# Reading a nanobody interface on a bacterial cupin

The starting design is a 119-residue nanobody that sits mainly against the loops of its target, a bacterial cupin type-2 domain-containing protein.

Target sequence: MNVIRLKDAPTYHPPGHVDMRCLRVQGKEAGPSDGLVMNLCHLLPGGSTGMDASPVEKMYLVLEGRVTISNGETEVELDRWDSVRIAAHEPRLVENRTNVPATVLLAMPDPARPAPS

Starting nanobody: EVQLVESGGGLVQAGGSLRLFCAASGFDFSDYTMAWLRQAPGKRREWVALINPEGTTVYAKSVKDRFTISRDNAKNTVSLQMNSLKPEDTAIYFCAKDYRGRGRGSGSWGQGTQVTVSS

The predicted pose of the binder on its target:
């Protein structure tokens, strides 16, 4: 069992992210895992990941506020408790277009770890 | 200071090919997703292709399988190979650092290079 208190969660700084605070809450810098990574991202008003893509799928769950998520062809607004799956290699933009902060949970496989056998 | 300089545009017949180039400076090029955008007459600027630091590429539906984006991190360049060109591909093409879509917070882009596809 590995416990991470939010006050002790490591920050990480992906290139292209602006006005966001991204925290590793489990996996990678935050401790051991067999292949899962869980991140918590705070977005100020105007905060954004930029448009990018990942070799692994990502799942976003909105914990607070409202975010806009785009794959370059479709945009959706997600409110608290709404979720979206972005496929591996699918384009992804996450943005807070509101005047209040938002918070999302990001779950994904660890790209650096082989699948368990 | 971020500088992005596009080149390689010109006039080409439908079905032809062009290769665009972008020289980048003033930032840690290998750390950022790079993109090509285009703006047709009377239309909004739209995203065309992107390439991230790991080399993952993504294309707009309208250009998929016809256009290829690539990067050379040693030379700080991004290129766009455009094949099977159509008149609707006529636009000013822009190289962009850190593209953010239609929402708040746009990245930097250059002056653009004109591509004209005649029927």
């Amino acid at each position: 069992m590995n416990v991470i208190r939010l006050k002790d969660a490591p920050t990480y700084h992906p290139p292209g992210h602006v006005d966001m605070r991204c925290l590793r809450v489990q996996g990678k810098e935050a401790g051991p895992s067999d292949g899962l990574v869980m991140n918590l991202c705070h977005l100020l008003p105007g905060g954004s990941t930029g448009m990018d893509a990942s070799p692994v799928e990502k799942m976003y769950l909105v914990l607070e506020g409202r975010v806009t998520i785009s794959n370059g062809e479709t945009e959706v607004e997600l409110d608290r408790w709404d979720s979206v799956r972005i496929a591996a290699h699918e384009p992804r933009l996450v943005e807070n277009r509101t005047n209040v902060p938002a918070t999302v949970l990001l779950a994904m496989p660890d790209p650096a770890r082989p699948a368990p056998s | 200071e971020v500088q992005l300089v596009e080149s390689g545009g010109g006039l080409v017949q439908a079905g032809g090919s062009l290769r665009l180039f972008c020289a980048a400076s003033g930032f840690d090029f290998s750390d950022y997703t790079m993109a090509w955008l285009r703006q047709a007459p009377g239309k909004r600027r739209e995203w065309v292709a992107l390439i991230n630091p790991e080399g993952t590429t993504v294309y707009a539906k309208s250009v998929k399988d016809r256009f290829t984006i690539s990067r050379d991190n040693a030379k700080n360049t991004v290129s766009l190979q455009m094949n099977s060109l159509k008149p609707e591909d006529t636009a000013i093409y822009f190289c962009a650092k850190d593209y953010r879509g239609r929402g708040r917070g746009s990245g930097s882009w250059g002056q653009g290079t004109q591509v004209t596809v005649s029927s």

Numbering is sequential along each chain, and residues belong to the nanobody unless marked as the target's. Thr33 in CDR1 and Leu50 and Asn52 in CDR2 gather around target Asp52. In CDR3, Tyr99 pairs backbones with target Met51, while Arg100 reaches target Gly16 and Ser48.

Every structure and outcome here is a computed prediction, with no laboratory measurement behind it. Each round is compared with the current lead, initially this starting design.

## Round 1: threonine 33 to isoleucine, proline 53 to threonine, threonine 56 to valine

Is the target predicted to be bound less tightly after these mutations?

Result: No, more tightly, and all three are kept. Ile33 gives up a hydrogen bond to target Asp52 but still rests against it. Thr53 gains contact with target Pro15, and Val56 and Val58 settle against target Ala53. Broader packing may outweigh the lost bond, though no single mutation can take the credit.

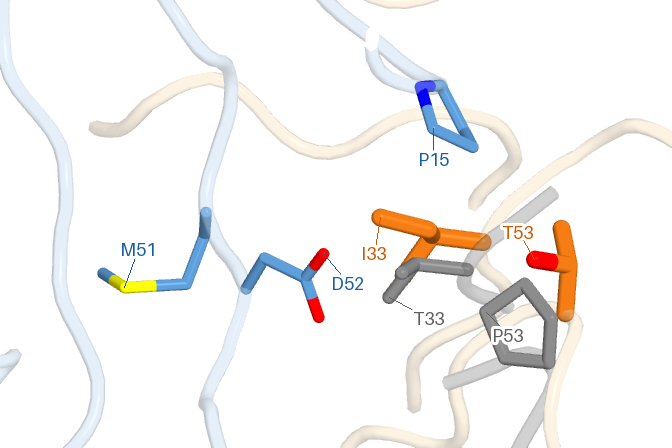
Threonine 33 to isoleucine and proline 53 to threonine near target Pro15 and Asp52, with old side chains gray, new ones orange and target residues blue. Only one of the repeated predictions is pictured each time, with dashes for its possible hydrogen bonds; the description keeps to bonds found in a majority of the models.

## Round 2: asparagine 52 to proline

Is predicted binding increased, decreased or unchanged?

Result: Greatly decreased. Asn52 hydrogen-bonds to target Asp52, whereas the variant cannot be placed reliably. Proline cannot donate that bond and may also distort CDR2.

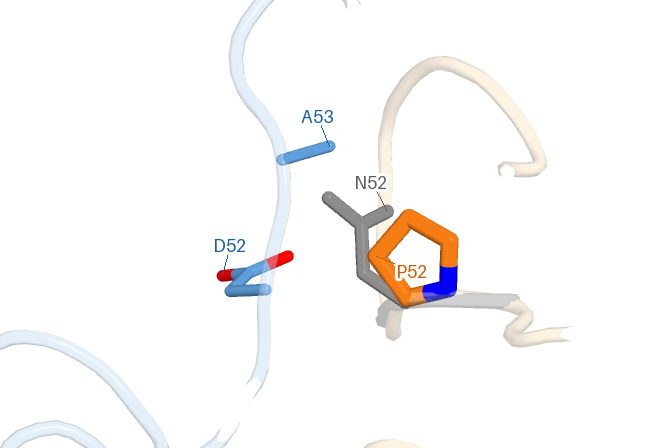
Asparagine 52 to proline, overlaid on the earlier pose beside target Asp52 and Ala53.

## Round 3: arginine 100 to histidine

Would you expect a firmer hold than the current lead's?

Result: Yes, the predicted hold is firmer, and His100 stays. It preserves arginine's hydrogen bonds to target Ser48's side chain and Gly16's backbone, trading the bond to target Ser48's backbone for packing. The compact ring may fit these loops better. Arg102 also gains a salt bridge with target Glu95 and contact with target Arg97.

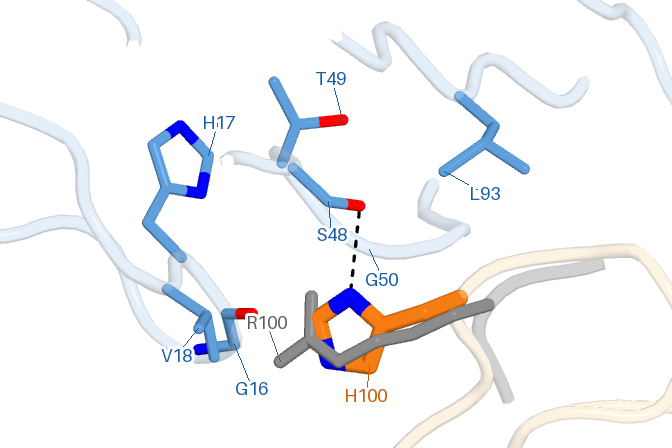
Arginine 100 to histidine among target Gly16, Val18, Ser48 and Gly50.

## Round 4: histidine 100 to lysine

Will the modelled grip loosen?

Result: Yes, sharply. Lysine still bonds to target Gly16 but loses histidine's packing against target Val18, Ser48 and Gly50, and Arg102's new contacts vanish. A flexible chain seems a poor substitute for the ring.

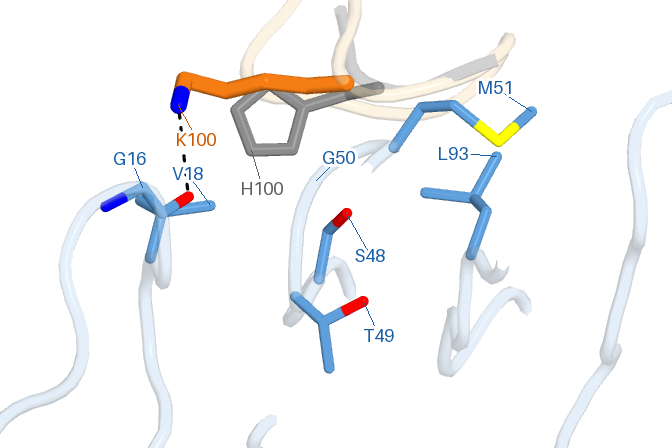
Histidine 100 to lysine among target Gly16, Val18, Ser48 and Gly50.

## Round 5: threonine 53 to isoleucine

Does computed binding rise, fall or stay level?

Result: It stays about level, so Thr53 remains. Both side chains lie against target Pro15, suggesting that threonine's hydroxyl matters little.

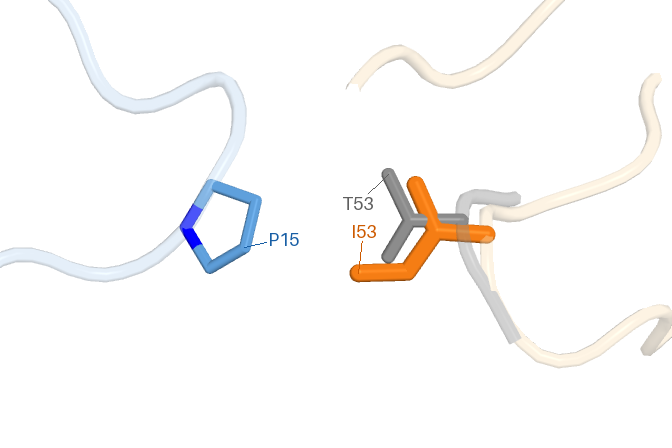
Threonine 53 to isoleucine beside target Pro15.

## Round 6: valine 58 to alanine

Do you think this leaves the target more firmly held in the prediction?

Result: Yes, more firmly, and Ala58 is carried forward. It keeps valine's contact with target Pro91 and drops target Ala53, while Val56 gains target Ser54. A smaller side chain may let CDR2 settle better. The gain comes even though Trp47 leaves target Gly72 and Arg102 leaves target Glu95 and Arg97.

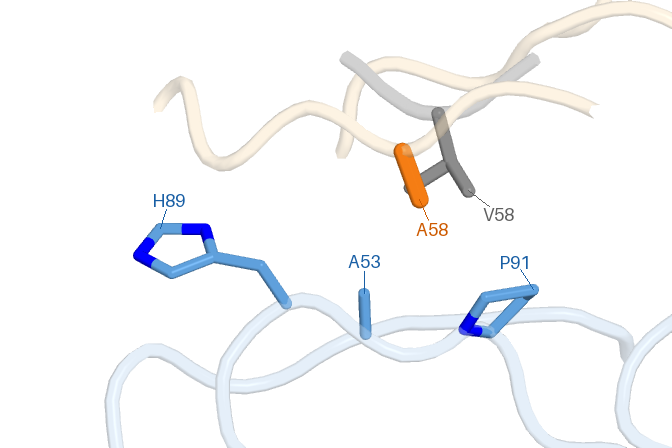
Valine 58 to alanine near target Ala53, His89 and Pro91.

## Round 7: histidine 100 to lysine

With Ala58 in place, is lysine predicted to bind less tightly?

Result: Yes, less tightly. Lysine retains the bond to target Gly16 and touches target Val18 and Gly50, but lacks histidine's hydrogen bonds to target Ser48 and Gly50. Those polar contacts probably matter too.

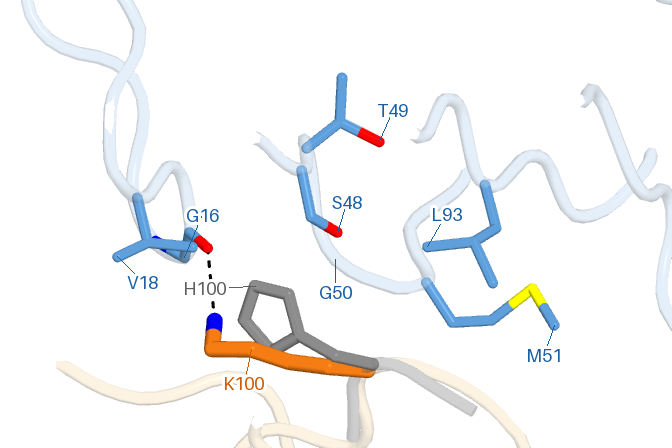
Histidine 100 to lysine near target Gly16, Ser48 and Gly50.

## Round 8: leucine 50 to tyrosine, valine 56 to proline, glycine 103 to lysine

How would you classify the effect on predicted binding?

Result: Greatly decreased, with no dependable placement. In the current lead, Leu50 lies against target Met51 and Asp52, Val56 meets target Ala53 and Ser54, and Gly103 grazes target Glu95. Tyrosine could crowd the interface or proline strain its loop, but the effects cannot be separated.

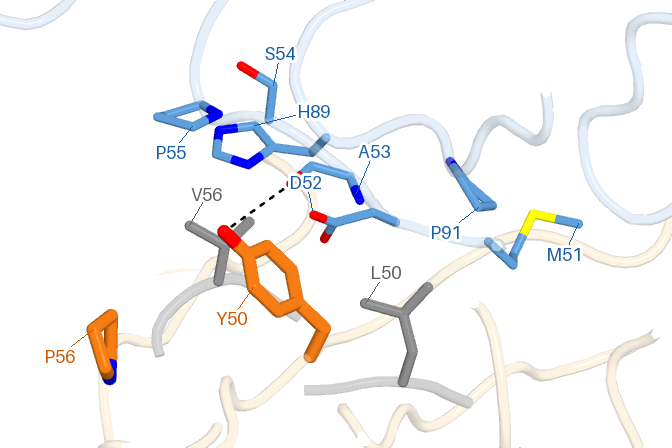
Leucine 50 to tyrosine and valine 56 to proline along target Met51 through Pro55.

## Round 9: asparagine 52 to glutamine

Might this give a firmer modelled hold?

Result: No, a far weaker one. Glutamine keeps the hydrogen bonds to target Asp52 and Ala53, yet Thr53 loses target Pro15 and Val56 loses target Ala53 and Ser54. The extra methylene may push neighboring residues away.

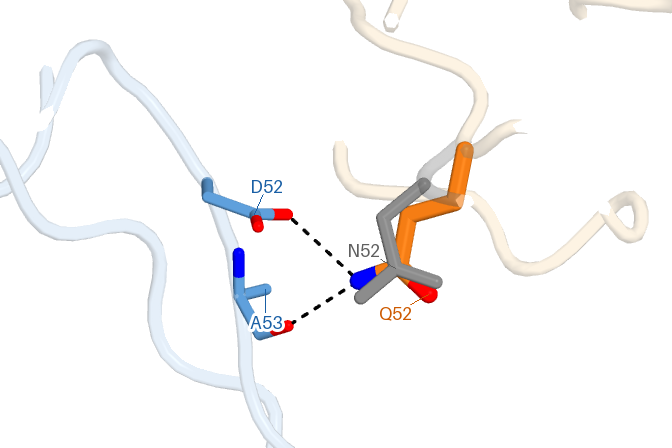
Asparagine 52 to glutamine beside target Asp52 and Ala53.

## Round 10: glycine 105 to alanine

Should we expect looser binding after this mutation?

Result: No, predicted binding is tighter, and Ala105 joins the current lead. Neither residue touches the target consistently, but Arg102 and Arg104 now form salt bridges with target Glu95, and Arg102 meets target Arg97. Being less flexible than glycine, alanine may steady CDR3.

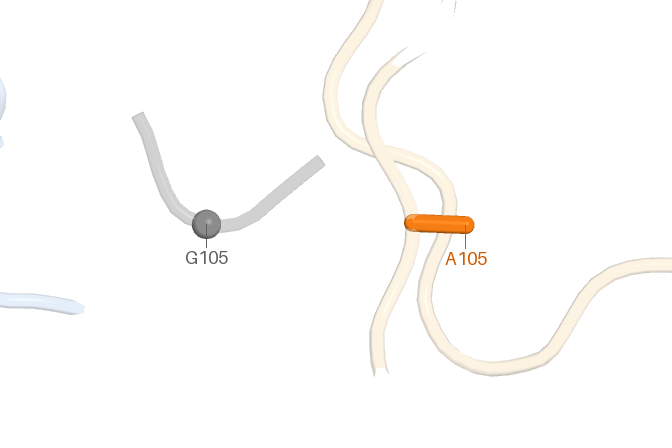
Glycine 105 to alanine, with the old nanobody overlaid on the new pose.

## Round 11: isoleucine 33 to proline, valine 56 to threonine, histidine 100 to lysine

Is computed affinity increased, decreased or unchanged?

Result: Greatly decreased. Thr56 keeps valine's contacts, but Pro33 loses target Asp52 and Thr53 loses target Pro15. Of histidine's contacts, Lys100 retains only the bond to target Gly16. Lysine is a suspect from earlier rounds, though the other mutations may contribute.

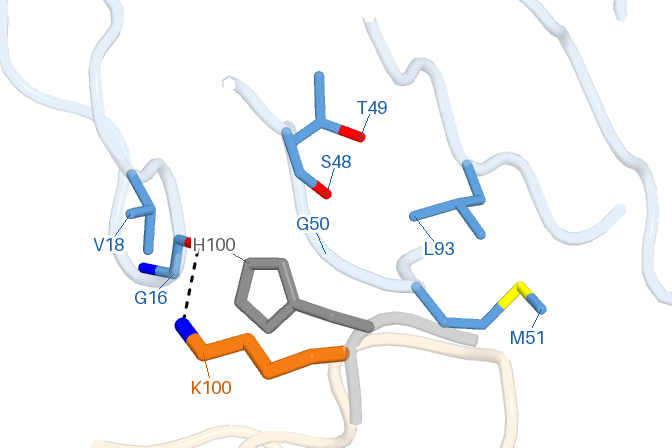
Histidine 100 to lysine beside target Gly16, Val18 and Ser48.

## Round 12: aspartate 31 to tyrosine

Would you predict a firmer grip than the current lead's?

Result: No, the modelled grip is about as firm, and Asp31 stays. Either residue only brushes target Pro15, which may explain why such different chemistry is tolerated.

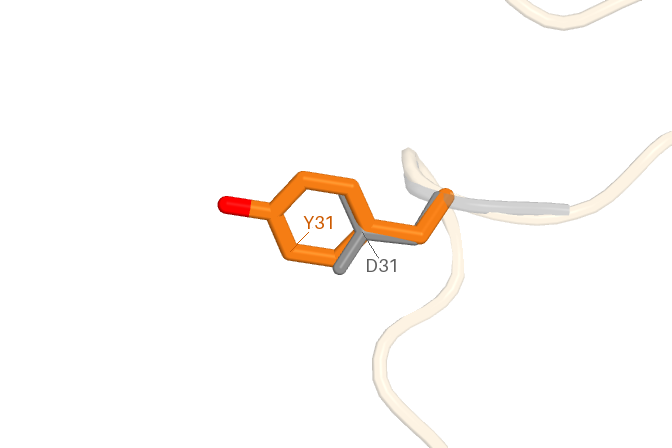
Aspartate 31 to tyrosine, with no target residue close enough to draw.

## Round 13: aspartate 98 to serine

Will predicted binding weaken?

Result: Yes, it weakens. Both residues merely skim target Gly16, so direct contact offers no explanation. The effect may be indirect: Arg102 switches from target Glu95 to target Glu75, and Val56 loses target Ser54.

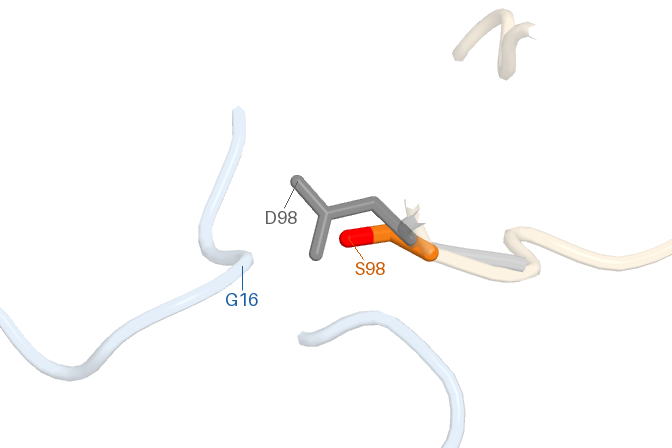
Aspartate 98 to serine near target Gly16.

## Round 14: tyrosine 99 to proline

Does modelled affinity go up, go down or hold steady?

Result: It goes far down. The backbone bond to target Met51 survives, but neighboring His100 loses its bonds to target Gly16 and Gly50 and its contact with target Val18. Proline's constrained backbone may misalign the histidine.

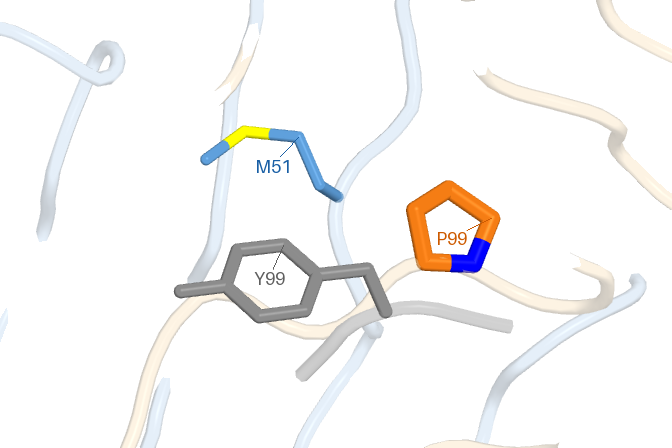
Tyrosine 99 to proline beside target Met51.

## Round 15: asparagine 52 to phenylalanine

Do you expect the target to be held more firmly?

Result: No, far less firmly in the prediction, which finds no convincing arrangement. The bulky, nonpolar ring cannot replace asparagine's hydrogen bonds to target Asp52 and Ala53.

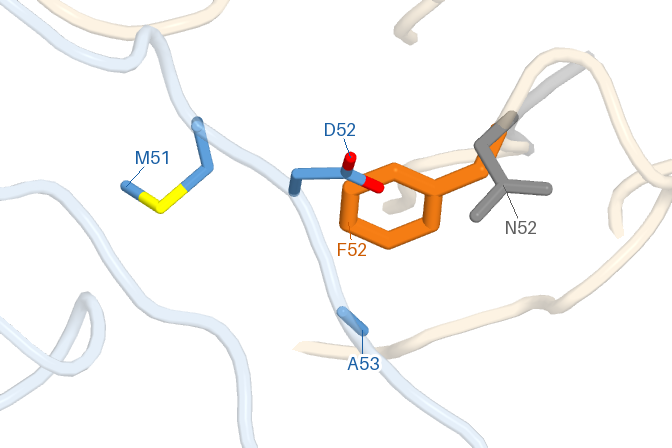
Asparagine 52 to phenylalanine, overlaid on the earlier pose near target Asp52 and Ala53.

## Round 16: asparagine 52 to glutamine, alanine 58 to glycine, aspartate 98 to asparagine

Is computed binding less tight after these mutations?

Result: Yes, much less tight. Gln52 again keeps its hydrogen bonds while Thr53 and Val56 lose packing. Gly58 gives up target Pro91, and Asn98 loses a faint contact with target Gly16. This echoes round 9, though each mutation's share is unknown.

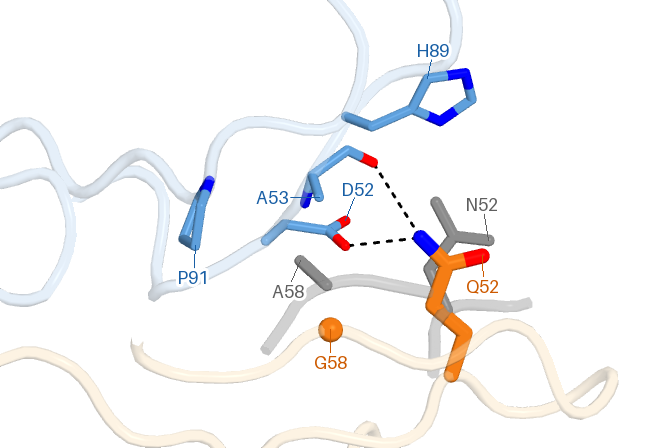
Asparagine 52 to glutamine and alanine 58 to glycine near target Asp52, Ala53 and Pro91.

## Round 17: tyrosine 99 to tryptophan

Would you class predicted binding as increased, decreased or unchanged?

Result: Decreased. Tryptophan keeps the backbone bond to target Met51 and adds packing there, but both arginine salt bridges to target Glu95 disappear. Accommodating the larger ring may shift CDR3.

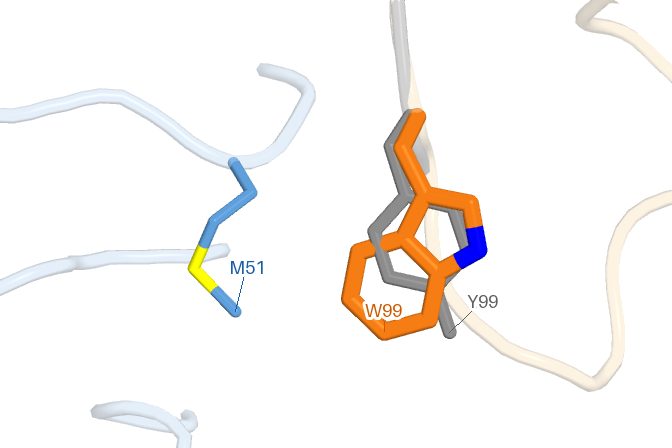
Tyrosine 99 to tryptophan beside target Met51.

## Round 18: leucine 50 to isoleucine, tyrosine 99 to histidine, arginine 104 to lysine

Could these mutations make the modelled hold firmer?

Result: No, it is less firm. Ile50 still meets target Met51 and Asp52, and His99 keeps the backbone bond. However, Lys104 and Arg102 both lack the bridges to target Glu95. Positive charge alone may not suffice at position 104, though that mutation is not isolated.

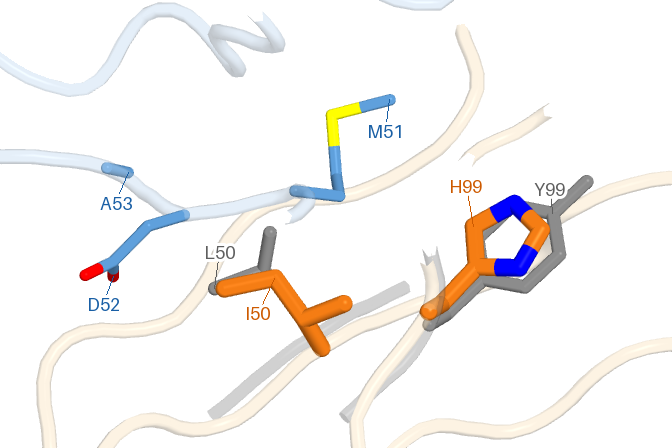
Leucine 50 to isoleucine and tyrosine 99 to histidine near target Met51 and Asp52.

## What this target wants from a binder

The best design comes from round 10 and is predicted to bind far better than the start. It carries Ile33, Thr53, Val56, Ala58, His100 and Ala105, and its interface is modelled with confidence.

Final nanobody: EVQLVESGGGLVQAGGSLRLFCAASGFDFSDYIMAWLRQAPGKRREWVALINTEGVTAYAKSVKDRFTISRDNAKNTVSLQMNSLKPEDTAIYFCAKDYHGRGRASGSWGQGTQVTVSS

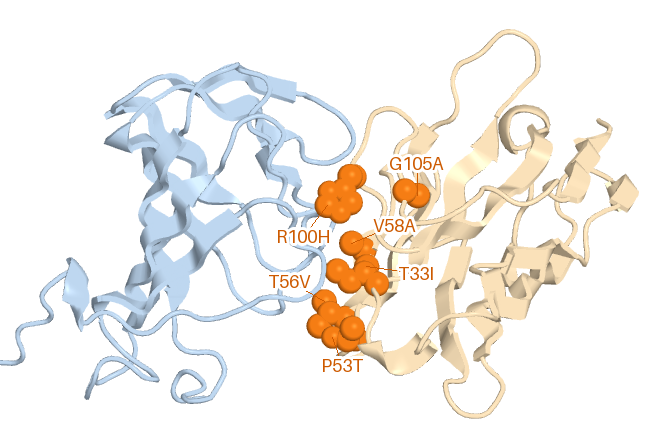
The final complex, with the target pale blue, the nanobody pale orange and mutated side chains as orange spheres.

The predictions favor two compact polar anchors: Asn52 against target Asp52 and Ala53, and His100 among target Gly16, Val18, Ser48 and Gly50. Tyr99 adds a backbone bond to target Met51.

Around these, they favor nonpolar packing from Ile33, Trp47, Leu50 and Val56, threonine or isoleucine at position 53, and a small alanine at position 58 against target Pro91. Ala105 appears to help Arg102 and Arg104 reach target Glu95.

They disfavor a longer side chain, an aromatic ring or proline at position 52, lysine at 100, proline or tryptophan at 99, and serine at 98. Several of these keep their own contacts while their neighbors lose theirs, so judge each mutation across the whole interface.